# Side-chain recognition between a minibinder and a sigma factor

The target is a Sigma-70 family RNA polymerase sigma factor from Actinomycetes.

Target sequence: MTTDADQRFLVLRAQDGDVGAFEKLVDLHQGRLFRIAYMVLRDRSDAEDVVQEALLTAWRRLHLLSDPDAFSGWVSTIASRAAIDVTRRNERRATDATTNDDIDLSHSSDSVGSSAGSGREQSQDSADSAMVNAQMEALAGILQTLSPEQRTCWVLREIDGMSYREIAVIVDATESTVRGRIARARTQIVERMKEWR

Starting minibinder: MSEEERKLIEKARRMKRFGIKQLRQVLRLARRKLSPEEAEKVRKEVEEAIEELREAPPDEDLYGMILRAVKKIREEVRRR

Predicted starting complex, target first:
């Protein structure tokens, strides 16, 4: 509860141009936004890019946010649309790649190994990083078996806690469509989890 | 120095630090996604932007400088 009051204050200060207050909002939200983006994209670099874009867009548009208490949902919406845009771009590239030779496949191997340890940032990823790596990667793998639309709706519902109505606005669909996407995603996820027990 | 001048200098210092942090993050992304040669071009652009930001007077439009520089370089990284 104190955290919510503190966030409202940070938003008001950031709206007045206090970049330090905005930096604190970044600290509060970047981990959560990264999880959302990573679950949709399953690419760490793309997820980091989406988070930076979302936070910079939020910084640019913060004066348009009339209700400071809505900041969390508002910035999640920005990040989700950015992640969806990346998904659509990736699908276009996949279509183009089937007509062209692949150019750089292994480069995206997050093989934690490829740039390995060096990519750790040591930004004290220790506590959350270990749990995020194991559980988040397993779930992200299952989510990749879903259509991008089902995956996105499920992530916004289950990871970010958005209402069906909020999700419908973000993905430009009806609430009924969103419910169907989520129901199908749940069924497939449960089925896939049985396979990995 | 006046209190108003002190506040302006401190606000500018914080804004510059934030902008430099964002520019360095773009460089980290470039190093992960691009060849070493292309990432080196991005590094040079990032360093130029950082220097311009450091040299800007405290009353400069730092907000606009940061957003334009970060957007420009991110778009270059994404094109590749």

All structures and outcomes here come from computed predictions of the interface, not from measurements.

## Along helix 1

The design with binder Arg14 changed to Lys behaves, in prediction, as an improved binder. Both side chains extend from helix 1 and only graze target Val19, so the contacts do not explain the gain. This becomes the working design, and Lys14 is carried forward.

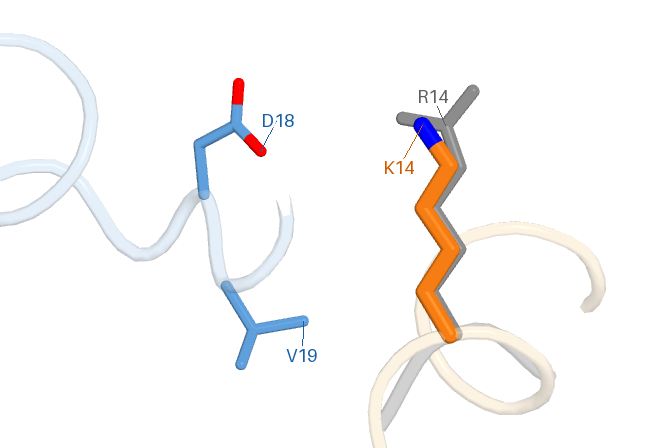
Arg14 to Lys beside target Asp18 and Val19, with the old side chain gray, the new one orange and target residues blue. These views use one predicted model apiece and draw its polar contacts as dashes; only those that persist from model to model count as bonds in the text.

Changing binder Arg32 to Met gives what is predicted to be a far worse binder. Arg32, near the end of helix 1, forms a salt bridge with target Glu48. Methionine is long and flexible but uncharged, and no reliable complex emerges with it, suggesting that the charge pair matters. Arg32 stays.

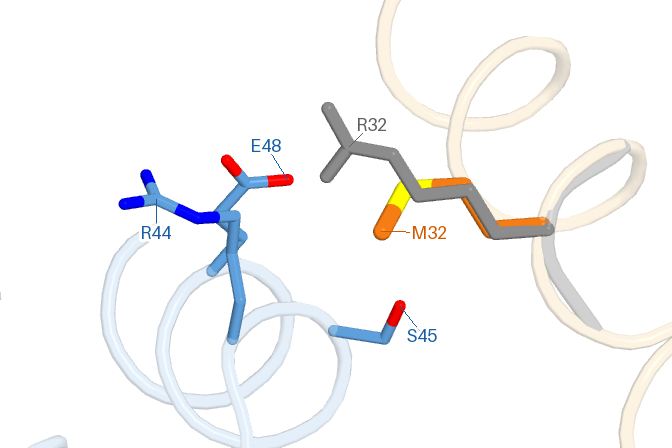
Arg32 to Met, overlaid on the earlier pose near target Arg44, Ser45 and Glu48.

The binder carrying Phe18 to Tyr falls far short of the working design in predicted binding. Phe18, midway along helix 1, nestles among target Val19, Phe22, Glu23 and Trp59. Tyrosine adds only a hydroxyl, yet this design cannot be placed on the target with confidence, leaving no new contacts to explain why. The substitution is set aside.

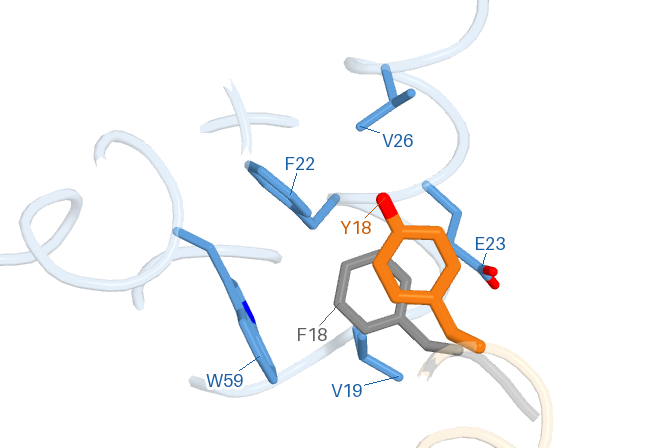
Phe18 to Tyr, overlaid on the earlier pose among target Val19, Phe22, Glu23 and Trp59.

## The polar face and the aromatic patch

With Phe18 to Pro, Lys21 to Phe and Arg74 to Lys together, the binder is expected to bind far less strongly than the working design. On helix 1, proline removes the aromatic ring and may distort the backbone, while Lys21 had only brushed target Glu23. Binder Arg74, on helix 3, forms salt bridges with target Asp49 and Glu53 and hydrogen bonds to Gln52 and the Asp49 backbone, a network lysine may struggle to reproduce. The bound arrangement is uncertain, no single substitution can be blamed, and none is kept.

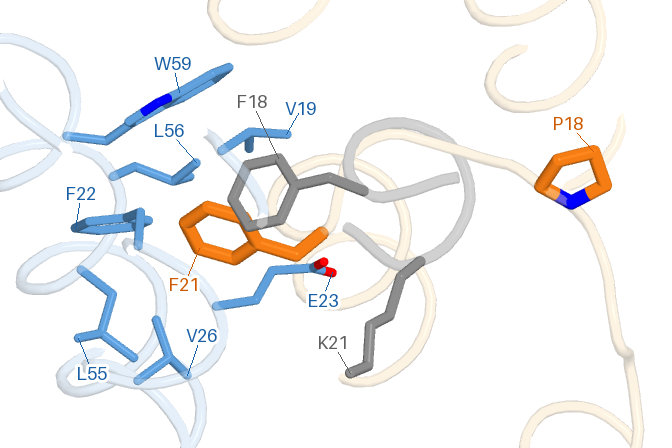
Lys21 to Phe and Phe18 to Pro, superimposed on the earlier pose near target Phe22, Glu23, Leu56 and Trp59.

When a binder combining Val26 to Thr, Arg32 to Lys and Arg78 to Tyr is set against the working design, its computed binding is about the same. On helix 1, Thr26 turns a marginal contact with target Gln52 into a hydrogen bond, and Lys32 preserves the salt bridge to target Glu48. On helix 3, Tyr78 trades salt bridges with target Asp49 and Glu53 for packing and a hydrogen bond to Asp49. These effects may be small or may cancel. The working design is unchanged.

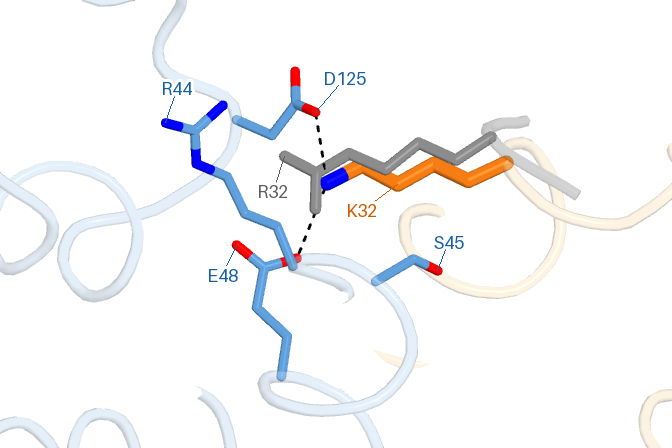
Arg32 to Lys near target Arg44, Ser45 and Glu48.

Put simply, Glu38 to Asp leaves the binder's predicted hold on the target much as before. Neither side chain makes a lasting target contact from this helix 2 position, which probably explains why the shorter acid is tolerated. Glu38 is retained.

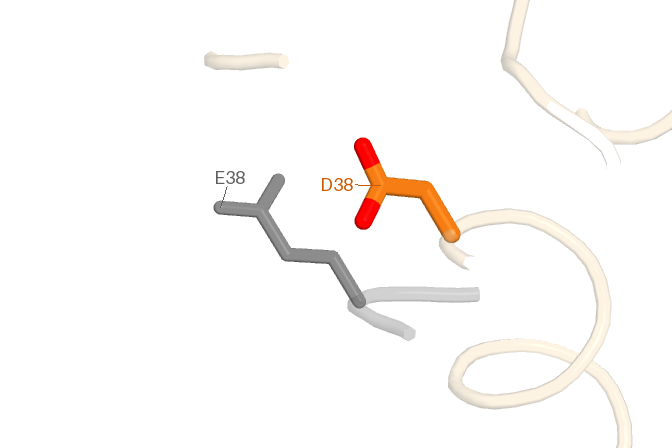
Glu38 to Asp, with no target residue near enough to draw.

The binder with Phe18 to Arg, Gln25 to Lys and Arg78 to Phe is predicted to be severely compromised. It puts a charge in place of the ring beside target Val19 and Trp59, alters the helix 1 residue resting against target Gln52, and removes a partner for target Asp49 and Glu53. Any of these could contribute. No dependable complex is obtained, and all are dropped.

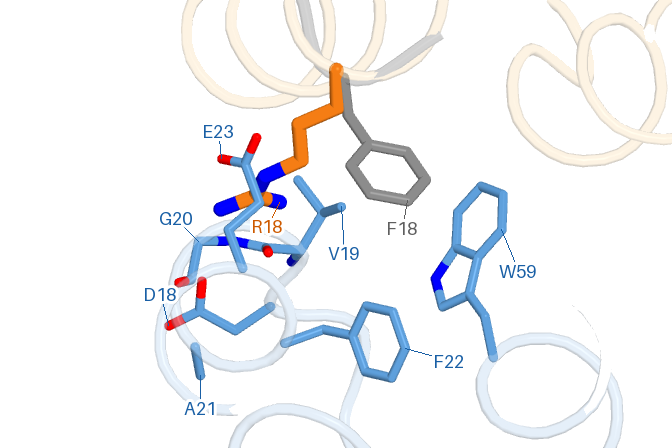
Phe18 to Arg, placed on the earlier pose among target Val19, Phe22, Glu23 and Trp59.

## The rim of the interface

Binder Lys11 to Gln is, by prediction, a change much for the worse. Lys11, early in helix 1, skims target loop residue Gly17, and glutamine makes similarly faint contact with target Gly17, Asp18 and Val19. Meanwhile, binder Phe18 loses its packing against target Val19 and gains contact with Leu56. A shift in how the binder sits may be responsible, since the local contacts hardly explain so large a loss. Lys11 stays.

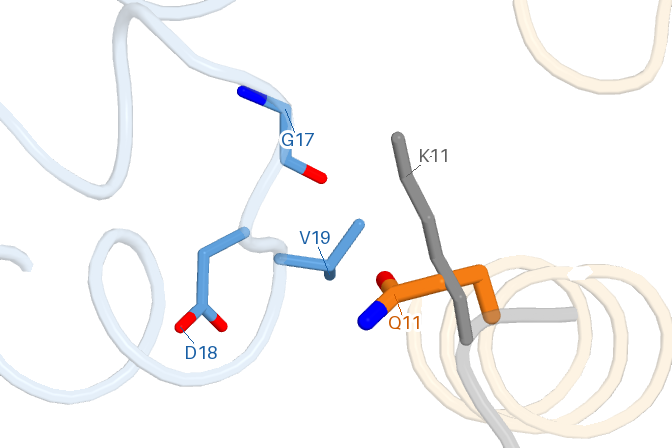
Lys11 to Gln beside target Gly17, Asp18 and Val19.

Carrying Arg32 to His, the binder greatly underperforms the working design in modelled binding, and its position on the target is unresolved. Histidine is shorter than arginine and mostly neutral, so it probably cannot sustain the salt bridge to target Glu48. Together with the methionine and lysine designs, this points to a need for a long, positive side chain. Arg32 is kept.

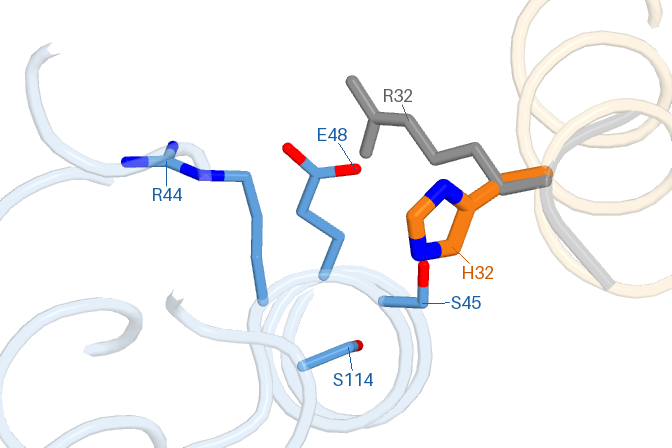
Arg32 to His, overlaid on the earlier pose near target Arg44, Ser45 and Glu48.

## Around target Gln52

A binder bearing Phe18 to Arg, Gln22 to Ala and Arg74 to Gly is predicted to bind much more weakly than the working design. Gln22, on helix 1, hydrogen bonds to target Gln52 and lies against Leu56. Alanine lacks its amide, glycine removes the side chain behind the Arg74 network, and position 18 again loses its ring. With no trustworthy complex, these costs cannot be separated, and the design is set aside.

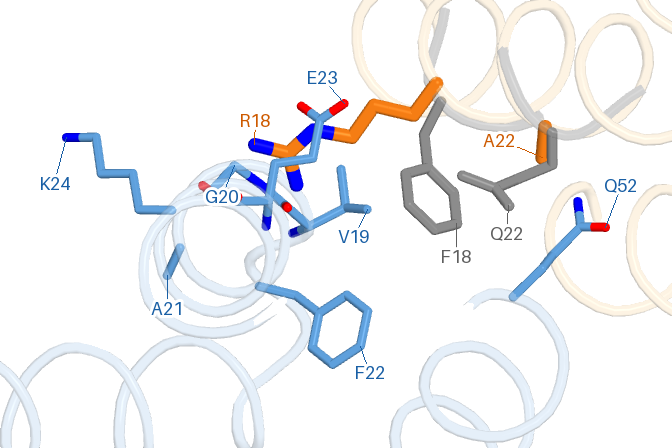
Phe18 to Arg and Gln22 to Ala, superimposed on the earlier pose near target Val19, Phe22, Glu23 and Gln52.

Set against the working design, the binder with Gln25 to Met is inferior in computed binding. Both residues lean on target Gln52 from helix 1, so the contacts show no clear cause. An amide may simply suit this polar surface better than a thioether. Gln25 remains.

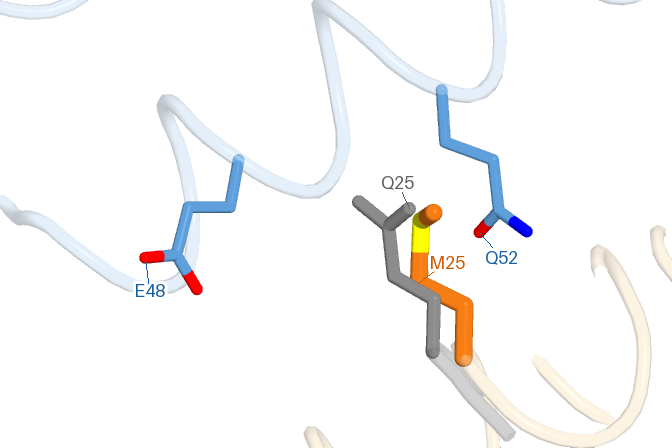
Gln25 to Met beside target Glu48 and Gln52.

In short, Met15 to Gly, Phe18 to Pro and Arg74 to Gly are expected to loosen the binder's grip greatly. Met15, on helix 1, shares target Val19 and Trp59 with binder Phe18. The substitutions strip away both nonpolar packing and charge pairing, and glycine and proline tend to destabilize helices. Any of this could underlie the lack of a well-defined complex, and nothing is carried forward.

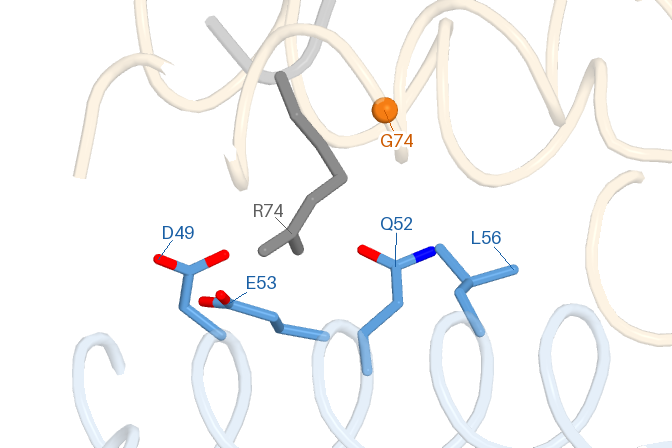
Arg74 to Gly, placed on the earlier pose facing target Asp49, Gln52, Glu53 and Leu56.

With Arg74 to Tyr alone, the binder behaves in prediction as a heavily compromised one, with no convincing bound position. Tyrosine can hydrogen bond but cannot replace the salt bridges to target Asp49 and Glu53. This single substitution suggests that arginine's combination of charge and hydrogen bond donors is central here. Arg74 stays.

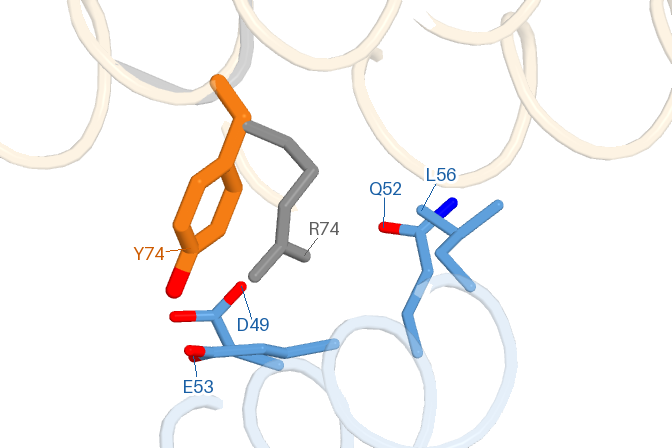
Arg74 to Tyr, overlaid on the earlier pose facing target Asp49, Gln52, Glu53 and Leu56.

## Around target Trp59

Changing binder Tyr63 to Phe yields a design predicted to bind far worse. Tyr63, on helix 3, rests against target Trp59 and hydrogen bonds to the backbone of Trp59 and Arg60. Phenylalanine touches both but lacks the hydroxyl for those bonds. Binder Leu67 also loses contact with target Trp59, and binder Arg74 loses its hydrogen bonds to target Gln52 and the Asp49 backbone. A donor at position 63 may therefore help seat the whole helix. The substitution is not kept.

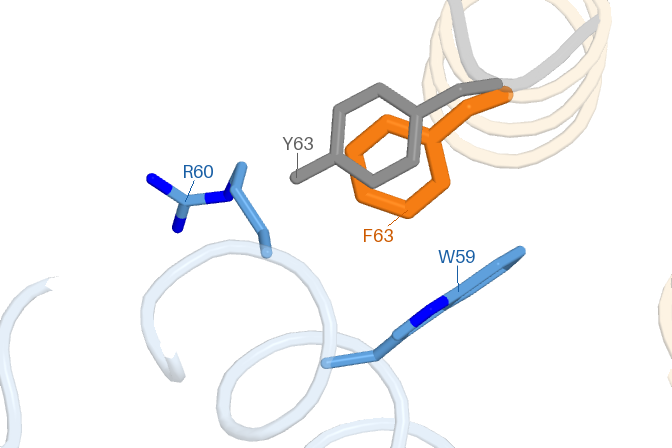
Tyr63 to Phe beside target Trp59 and Arg60, with the old binder overlaid on the new pose.

The binder carrying Phe18 to Tyr, Tyr63 to Lys and Arg78 to Lys far outperforms the working design in predicted binding. Tyr18 keeps the packing against target Val19, Phe22, Glu23 and Trp59. Lys63 gives up the bond to target Arg60 but still lies against Trp59 and bonds to its backbone. Lys78 retains the salt bridge to target Glu53, loses that to Asp49, and sits near the like-charged target Arg89. Elsewhere, binder Arg17 gains a salt bridge to target Glu23, which may help.

No substitution can take the credit individually, and the contacts do not fully explain the gain. Since Tyr18 fares so poorly alone, its effect appears to depend on its companions. All three are carried forward.

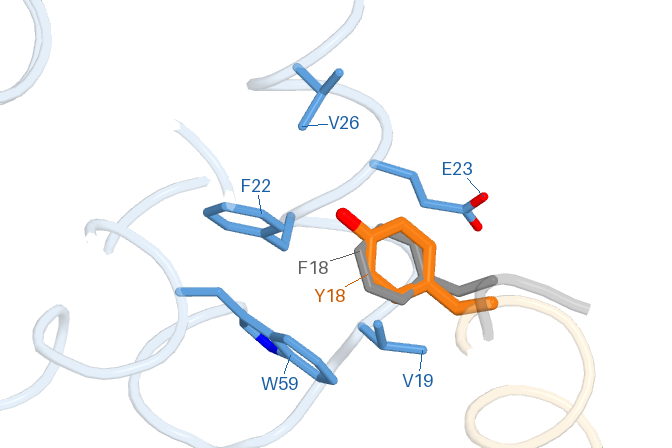
Phe18 to Tyr among target Val19, Phe22, Glu23, Val26 and Trp59.

## The whole interface

The best design combines Lys14, Tyr18, Lys63 and Lys78. Its interface is confidently modelled, and its predicted binding is far better than that of the start.

Final sequence: MSEEERKLIEKARKMKRYGIKQLRQVLRLARRKLSPEEAEKVRKEVEEAIEELREAPPDEDLKGMILRAVKKIREEVKRR

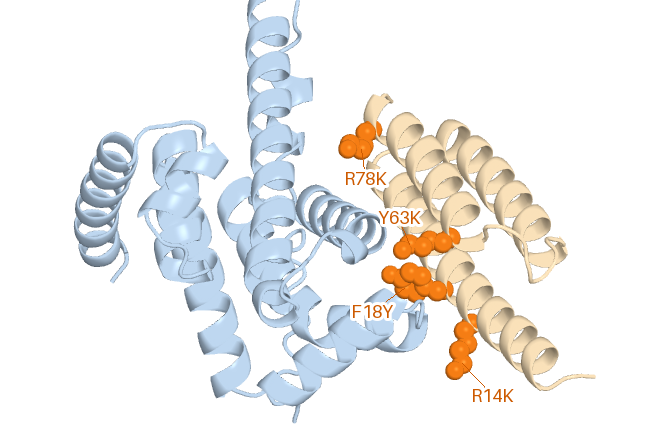
The final complex, with the target pale blue, the binder pale orange and side chains that differ from the start as orange spheres.

The predictions favor a binder that covers the target's nonpolar patch around Val19, Phe22, Leu56 and Trp59. Binder Met15, Ile66, Leu67 and Val70 supply this packing alongside an aromatic ring at position 18, either phenylalanine or, in the company of Lys63 and Lys78, tyrosine. Position 63 appears to need a side chain that both lies against target Trp59 and donates a hydrogen bond to its backbone.

Opposite the target's acids, the predictions favor long, positive side chains, especially binder Arg32 against target Glu48 and binder Arg74 against target Asp49 and Glu53. Position 78 seems more tolerant. In the final model, binder Arg17 and Lys21 also pair with target Glu23, and binder Lys33 with target Asp46, while binder Gln22 and Gln25 meet target Gln52.

The predictions disfavor removing the charge at binder positions 11, 32 or 74, phenylalanine at 63 and methionine at 25. Proline or glycine in the contact helices and arginine at 18 also look unfavorable, although that evidence comes only from combined substitutions.